The surface this binder covers is mostly helical, running from a patch of aromatic and aliphatic side chains to a stretch rich in charged and polar ones, with loops and strands alongside. It belongs to the mitochondrial coenzyme Q-binding protein Coq10 from Teratosphaeriaceae, and the 93-residue minibinder lays two helices against it.

Target sequence: MADYLSSAWGAPVSRRVTFSKTLPYHPSTVFSAAADIPAYSSFLSLVQSSAVISKDSHGLPKAAKLNVGYPRFGIEEEWPCRVTCDKTAGSVKIVKGGGNPEANEGVLEEWMILWKIQPSPGTAAGNGAIKTAEVEFTVEVKFRSNFYDQAFALLPNIAERVLARFENRVMEVDQAERKKRVAMLKEKAKLAAAQREKAKEEAAKKESAKQSQPSAKALPKKLEVRTKSNGAAGPALPSSKKASV

Starting binder: GEEEEERRAAFSRRIQALIAEAQEESRRAQEEIDEELREFRRRRRRRRDDDEDRREREREEEFRLREELFDAADKALNDRLVFILVLLKKPKQ

The predicted pose of the binder on its target:
Amino acid sequence: MADYLSSAWGAPVSRRVTFSKTLPYHPSTVFSAAADIPAYSSFLSLVQSSAVISKDSHGLPKAAKLNVGYPRFGIEEEWPCRVTCDKTAGSVKIVKGGGNPEANEGVLEEWMILWKIQPSPGTAAGNGAIKTAEVEFTVEVKFRSNFYDQAFALLPNIAERVLARFENRVMEVDQAERKKRVAMLKEKAKLAAAQREKAKEEAAKKESAKQSQPSAKALPKKLEVRTKSNGAAGPALPSSKKASV
Amino acid sequence: GEEEEERRAAFSRRIQALIAEAQEESRRAQEEIDEELREFRRRRRRRRDDDEDRREREREEEFRLREELFDAADKALNDRLVFILVLLKKPKQ
């Protein structure tokens, strides 16, 4: 009786779930994954496509579009959304945007996804570098009708899997960032080696030019300059030899 | 009337039973995922861990295993969730 009257009487209510986890990745890497809306369709099974529509002054998402659906049942909805990224606070908030009235006739009246990412307190990697992040993931939904309210019971199961999938995505981003850093260091070493070879060539040229312009003012008179040309013994530094062993 | 109220009550009980089944299946799937990952990690720990390239390959292998396990669990949960939402949208017997 009371449940029946509450369902028929009350306005639709919001339901919220929050999960937290410590991830073994730098907070900036985790933030990058959370802000990468175009990649959402690659790791979230109900997101069929995802795109950024506009960006803020820092180049982070401001408006986006998600196509949410389940092709096995022939269901797909377009979800326009507003995105608020705050890199300093470590937050990415995604909420239902104003949109097409047909898209707003879905099951949900309102929804919000919130990522909060902070450095882990007191868990530096032993060399003082930040290697871990605290991630808080919140999902809040409001159904258009109390009739759908029973489906809230599955929200924690869905949200927990989203967080697990996100963790995999962060590992993928971290791996890509490390590969880029290694490639950049190899390129820098290559350029530094080339600059050292160029400096050796310039030094060899200066030494050769110096030998062809002897400081003859201090040269004694035409006393015998018997071995004048031998002062340029083969290159004091072969063009590449000094750099090798 | 009383017949209509009984139909609504029966439908609600059916929906609650479907939700309870989905929750239990999700819990069992998560337990199976956790066990599979523990076993994978246990086998890996018995190897010498002195090669960064090997560690990187093992992280990639674990990533693929997690994705496979998550894909299966997601399919099962999504099938049940969407079925329940379809029933709620068009209530039938």

Every structure and outcome here is computed, and none has been confirmed by experiment. Each mutant makes two swaps in the running best, which at first is the starting binder.

What happens with Phe63 to Ile and Leu88 to Ile?

Result: Predicted affinity holds about steady, and neither swap is kept. Ile63 still rests against the target's Met171 and Glu172, and Ile88 against its Phe147 and Tyr148, so isoleucine seems an adequate substitute at both sites.

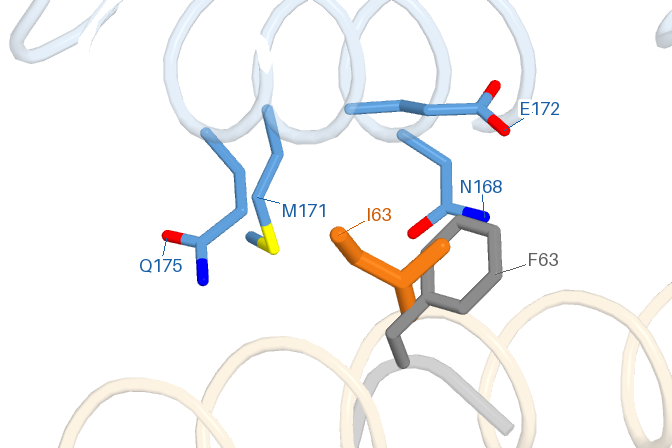
Phe63 to Ile beside target Asn168, Met171, Glu172 and Gln175, with the old side chain gray, the new one orange and target residues blue. Each close-up shows one of several predicted models, with close polar atoms joined by dashes; the discussion ignores those that don't recur across predictions.

How about Leu77 to His with Leu88 to Tyr?

Result: Predicted affinity decreases. Tyr88 keeps leucine's partners, target Phe147 and Tyr148, but His77 gives up the packing against target Asn157 and only grazes Ile158. The binder's first helix also loses contacts nearby, suggesting that histidine fits poorly here.

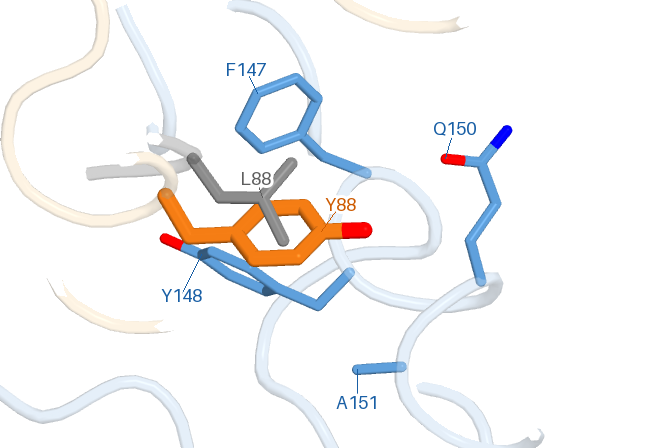
Leu88 to Tyr, with target Phe147 and Tyr148.

What if Leu77 to His comes with Lys75 to Glu?

Result: There is a large decrease in predicted affinity. Glu75 removes a positive charge from beside target Arg72, but it forms no salt bridge and loses lysine's packing against that arginine. His77 again lets go of target Asn157.

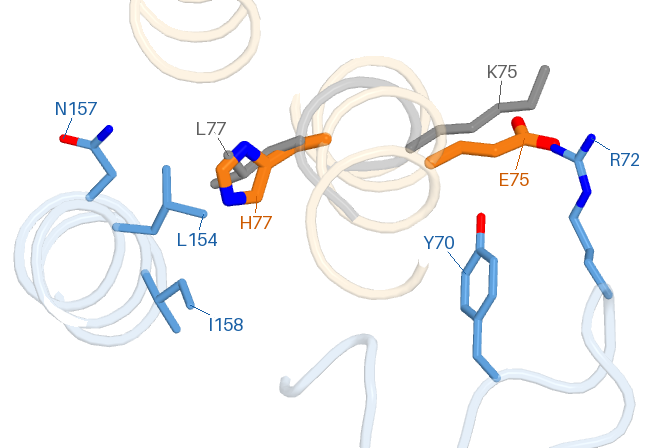
Lys75 to Glu and Leu77 to His, near target Tyr70, Arg72, Asn157 and Ile158.

What do Glu60 to Gln and Phe70 to Val do?

Result: Predicted affinity is essentially unchanged. Gln60 loses the hydrogen bond to target Gln175. The binder's Phe70 spans target Arg161, Ala164 and Arg165, whereas valine reaches only Ala164. New hydrogen bonding from binder Ser26 to target Arg161 may compensate.

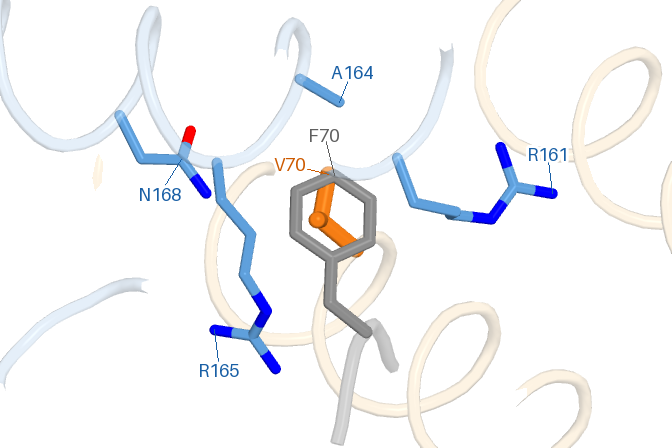
Phe70 to Val, facing target Arg161, Ala164 and Arg165.

How does the binder take Ser12 to Thr and Arg66 to Gln?

Result: Its predicted affinity decreases. Position 12 only brushes target Gln150 either way. Arg66, however, makes a salt bridge with target Glu167 and hydrogen bonds to Asn168 and the Ala164 backbone. The shorter, neutral glutamine loses these, a likely cost.

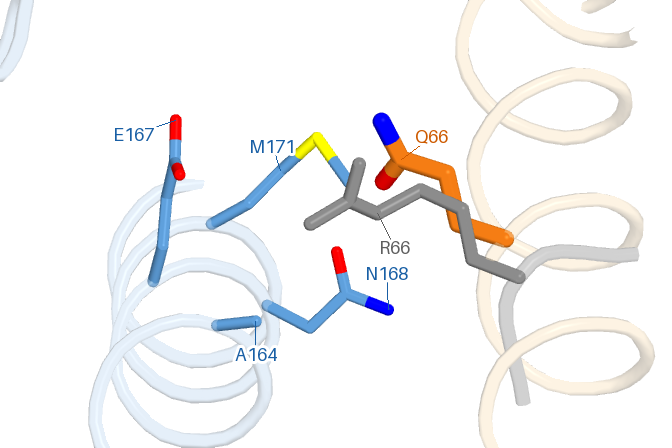
Arg66 to Gln, with target Ala164, Glu167 and Asn168.

What follows from Glu56 to Lys and Pro91 to Ala?

Result: Predicted affinity stays about level. Lys56 abandons a hydrogen bond to target Gln175 and a salt bridge with Arg178, while Ala91 stays against target Phe147. Either those bonds matter little, or new packing by binder Lys92 offsets them.

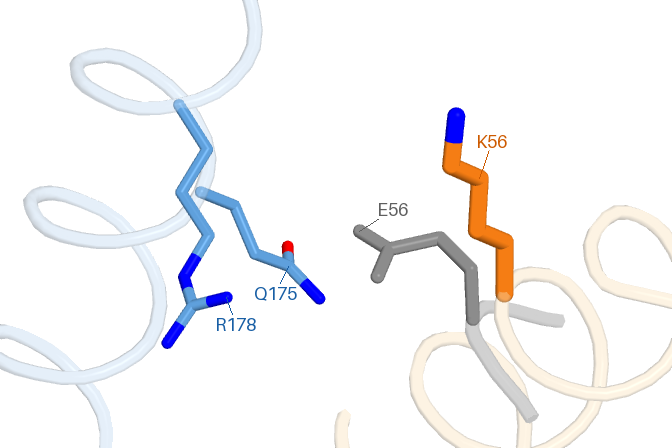
Glu56 to Lys, near target Gln175 and Arg178.

And Ala22 to Gly with Leu85 to Ile?

Result: This mutant decreases predicted affinity. Ile85 gains packing against target Phe152, but Gly22 lacks the methyl group that rests on target Leu154. That loss, along with glycine's tendency to loosen helices, may outweigh the gain.

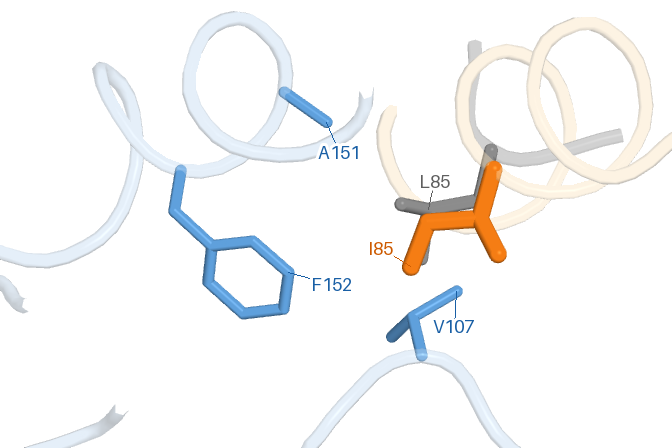
Leu85 to Ile, among target Val107, Ala151 and Phe152.

Where do Ile33 to Glu and Lys89 to Tyr lead?

Result: Predicted affinity decreases sharply. Glu33 turns a glancing contact with target Arg161 into a salt bridge, and position 89 shifts from target Tyr148 to Val107. Binder Ser26 also loses its hold on target Asn157. These contacts do not clearly explain so large a drop.

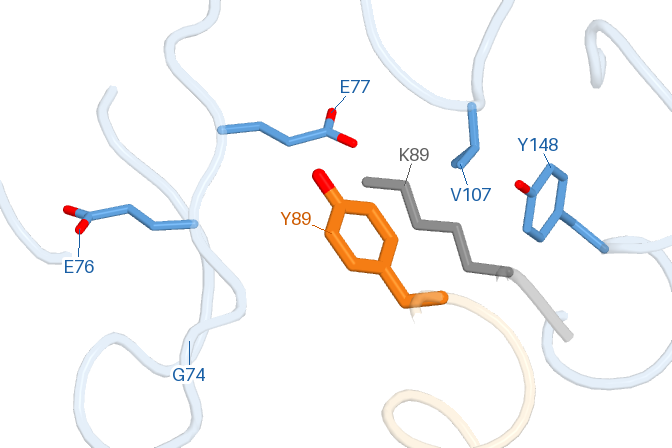
Lys89 to Tyr, with target Val107 and Tyr148.

What about Glu60 to Leu and Leu77 to Ser?

Result: The pair greatly decreases predicted affinity. Leu60 still lies against target Gln175 but cannot hydrogen bond through its side chain, and little Ser77 makes no lasting contact with the target. Since the Gln60 mutant tolerates losing the same bond, suspicion falls on position 77.

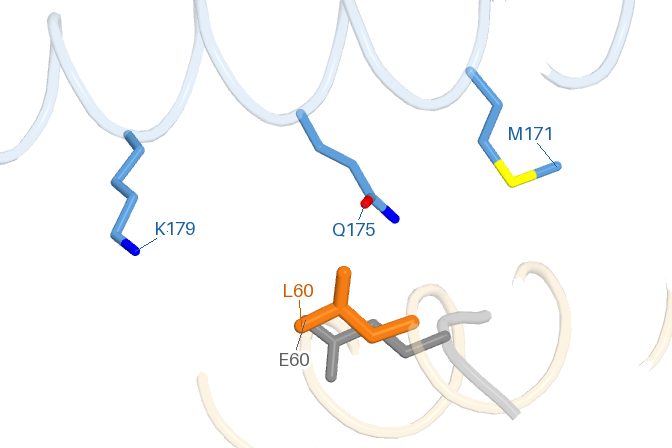
Glu60 to Leu, beside target Met171, Gln175 and Lys179.

How do Gln23 to Tyr and Asp74 to Glu fare?

Result: Predicted affinity decreases steeply. Tyr23 trades a hydrogen bond to the backbone of target Ala153 for packing against Asn157. Asp74 pairs with both Arg161 and Arg165 of the target, while the longer glutamate keeps only the Arg165 salt bridge. Either change could be responsible.

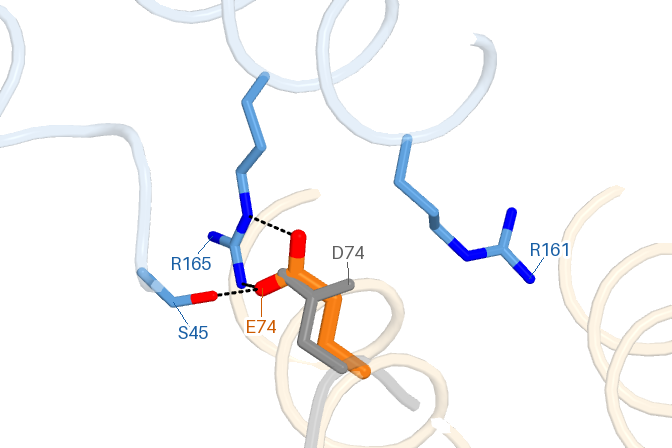
Asp74 to Glu, with target Ser45, Arg161 and Arg165.

What comes of Glu67 to Arg and Phe83 to Tyr?

Result: Predicted affinity hardly moves. Arg67 forfeits the salt bridge with target Arg165 and the hydrogen bond to Asn168, which suggests that both are dispensable. Tyr83 meets target Phe73 just as phenylalanine does.

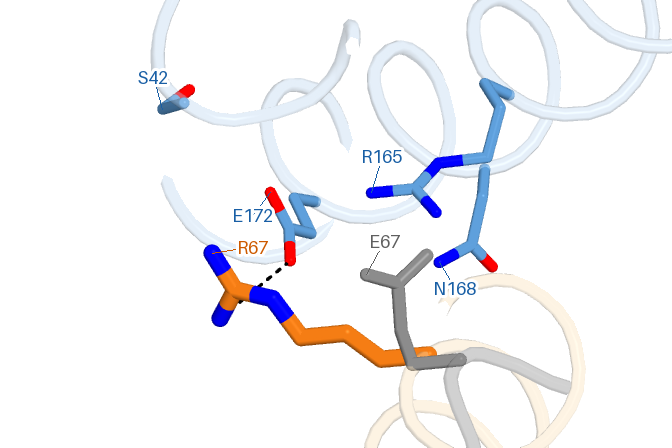
Glu67 to Arg, near target Ser42, Arg165, Asn168 and Glu172.

What is the effect of Val82 to Tyr and Phe83 to Trp?

Result: Predicted affinity remains much the same. Tyr82 keeps target Tyr70 and Phe73 as neighbours and adds Leu46, Gly69 and Ile75, while Trp83 stays on target Phe73. This patch appears to accept bulk without rewarding it.

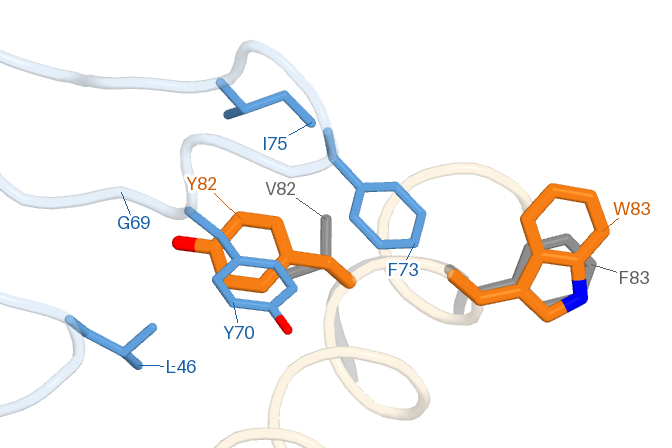
Val82 to Tyr and Phe83 to Trp, with target Leu46, Tyr70, Phe73 and Ile75.

What happens with Ile15 to Ser and Phe70 to Thr?

Result: Predicted affinity decreases greatly. The original residues cover target Gln150 and the surface around target Ala164, respectively. The mutant cannot be placed reliably on the target, so its contacts offer no explanation. Shrinking hydrophobic side chains on both helices at once may be too much.

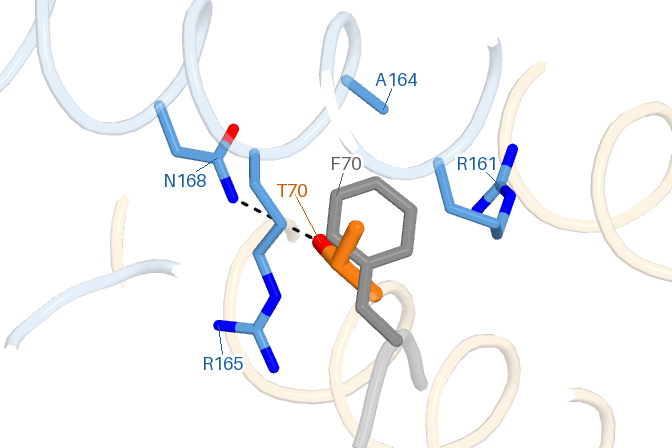
Phe70 to Thr, with target Arg161, Ala164 and Arg165.

How about Phe70 to Met with Asp79 to Thr?

Result: A decrease in predicted affinity leaves the starting binder as the running best. Met70 still covers target Ala164 and Arg165, exchanging Arg161 for Asn168. Thr79 loses aspartate's hydrogen bond to target Tyr70 and its salt bridge with target Arg72, plausibly the greater loss.

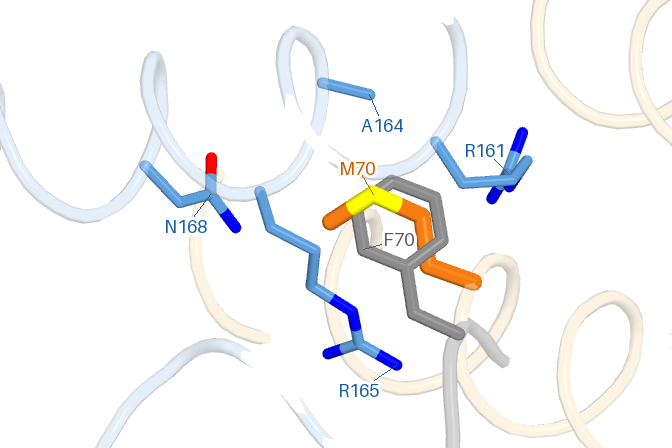
Phe70 to Met, facing target Arg161, Ala164, Arg165 and Asn168.

What do Phe70 to Asn and Asn78 to Tyr bring?

Result: Predicted affinity increases, and this mutant becomes the running best. Asn70 hydrogen bonds to target Arg161 while staying against Arg165. Tyr78 gives up a hydrogen bond to target Ser45, keeps the packing with target Leu46 and Tyr70, and reaches Ile158. A ring among hydrophobic neighbours and an amide beside arginines both make chemical sense, but their contributions cannot be separated.

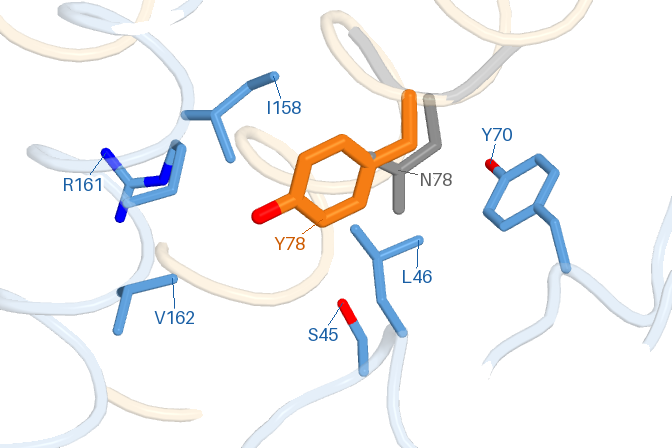
Asn78 to Tyr, among target Ser45, Leu46, Tyr70 and Ile158.

On that background, what do Asp50 to Trp and Val82 to Leu do?

Result: Predicted affinity is about the same, so neither is carried forward. Position 50 sits in a binder loop and makes no persistent target contact in either form. Leu82 touches target Tyr70 and Phe73, as valine does.

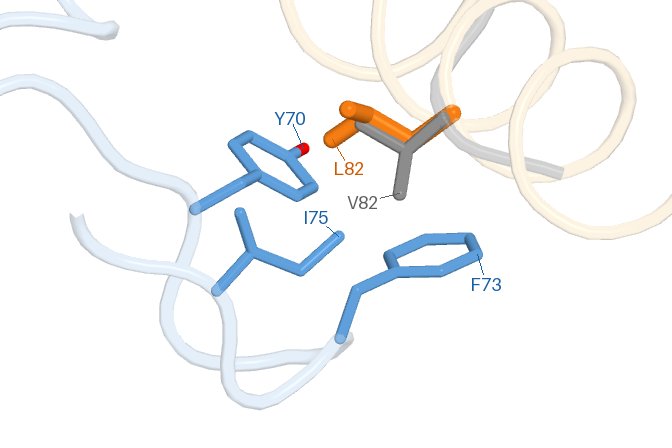
Val82 to Leu, beside target Tyr70, Phe73 and Ile75.

What if Phe63 to Ile is paired with Leu81 to Phe?

Result: The pair increases predicted affinity and joins the running best. Phe81 retains target Leu154 and Ile158 and extends to Ala151 and Phe152, apparently filling this hydrophobic patch more fully. Ile63 stays on target Met171 and Glu172 and adds Gln175, to which binder Arg59 now hydrogen bonds. The earlier neutral mutant with Ile63 hints that Phe81 matters more, though its background and partner swap differ.

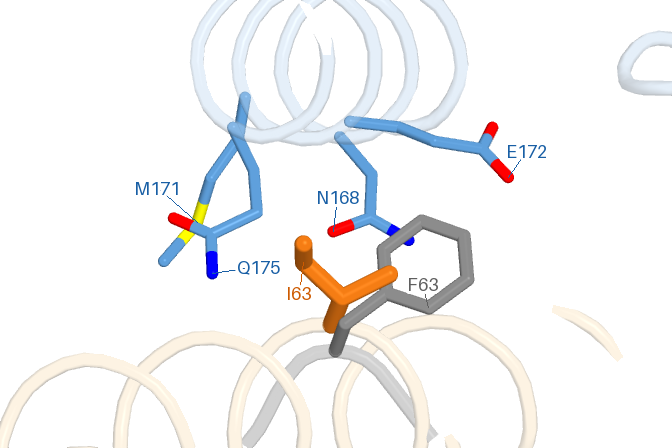
Phe63 to Ile, with target Asn168, Met171, Glu172 and Gln175.

How do Glu56 to Ala and Leu77 to Val turn out?

Result: Predicted affinity decreases sharply, and both swaps are dropped. Ala56 keeps a backbone hydrogen bond to target Gln175 but loses packing against Lys179. Val77 holds target Asn157 and Arg161 yet no longer reaches Ile158. Valine's shorter reach and poorer fit in helices may both count against it.

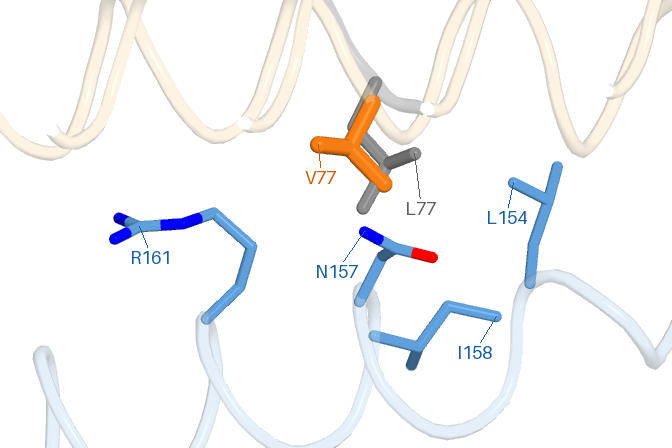
Leu77 to Val, near target Leu154, Asn157, Ile158 and Arg161.

The best design overall carries Phe63 to Ile, Phe70 to Asn, Asn78 to Tyr and Leu81 to Phe. Its predicted affinity is far above that of the start, and its interface is modelled with confidence.

Final binder: GEEEEERRAAFSRRIQALIAEAQEESRRAQEEIDEELREFRRRRRRRRDDDEDRREREREEEIRLREELNDAADKALYDRFVFILVLLKKPKQ

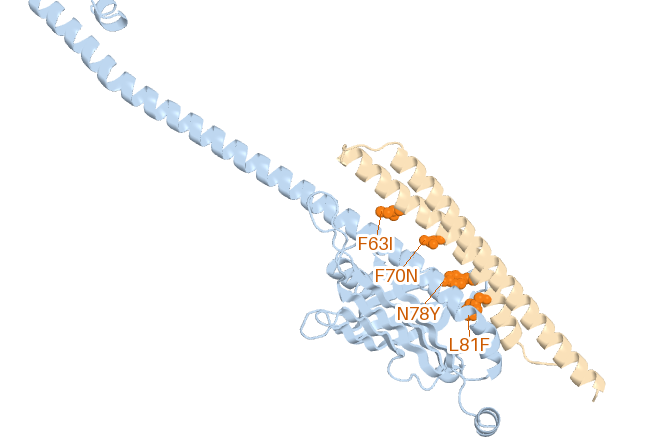
The whole final complex, with the target pale blue, the binder pale orange and side chains that differ from the start as orange spheres.

The predictions favor a hydrophobic core to the interface, built on the binder's second helix. Leu77, Tyr78 and Phe81 converge on target Ile158, with the tyrosine extending to target Leu46 and Tyr70 and the phenylalanine to Ala151 and Phe152. Leucine looks worth protecting at 77: every mutant with His, Ser or Val there loses predicted affinity, although each also carries a second swap.

Around that core, the predictions favor well-placed charges: binder Arg66 against target Glu167, binder Asp74 between target Arg161 and Arg165, and binder Asp79 beside target Tyr70 and Arg72. Binder position 63 accepts Ile or Phe. Position 70 need not be aromatic, since Asn appears in the best design and Val is tolerated, though the mutants with Thr or Met fare worse.

The swaps to be wary of shrink the binder's Ile15 or Ala22, lengthen its Asp74, or replace its Gln23, Ile33, Lys75 or Lys89, all of which occur in pairs that lower predicted affinity. Extra bulk at binder positions 82 and 83 brings no evident benefit, and a new salt bridge or a relieved charge repulsion is no guarantee of a predicted gain when packing is lost alongside it.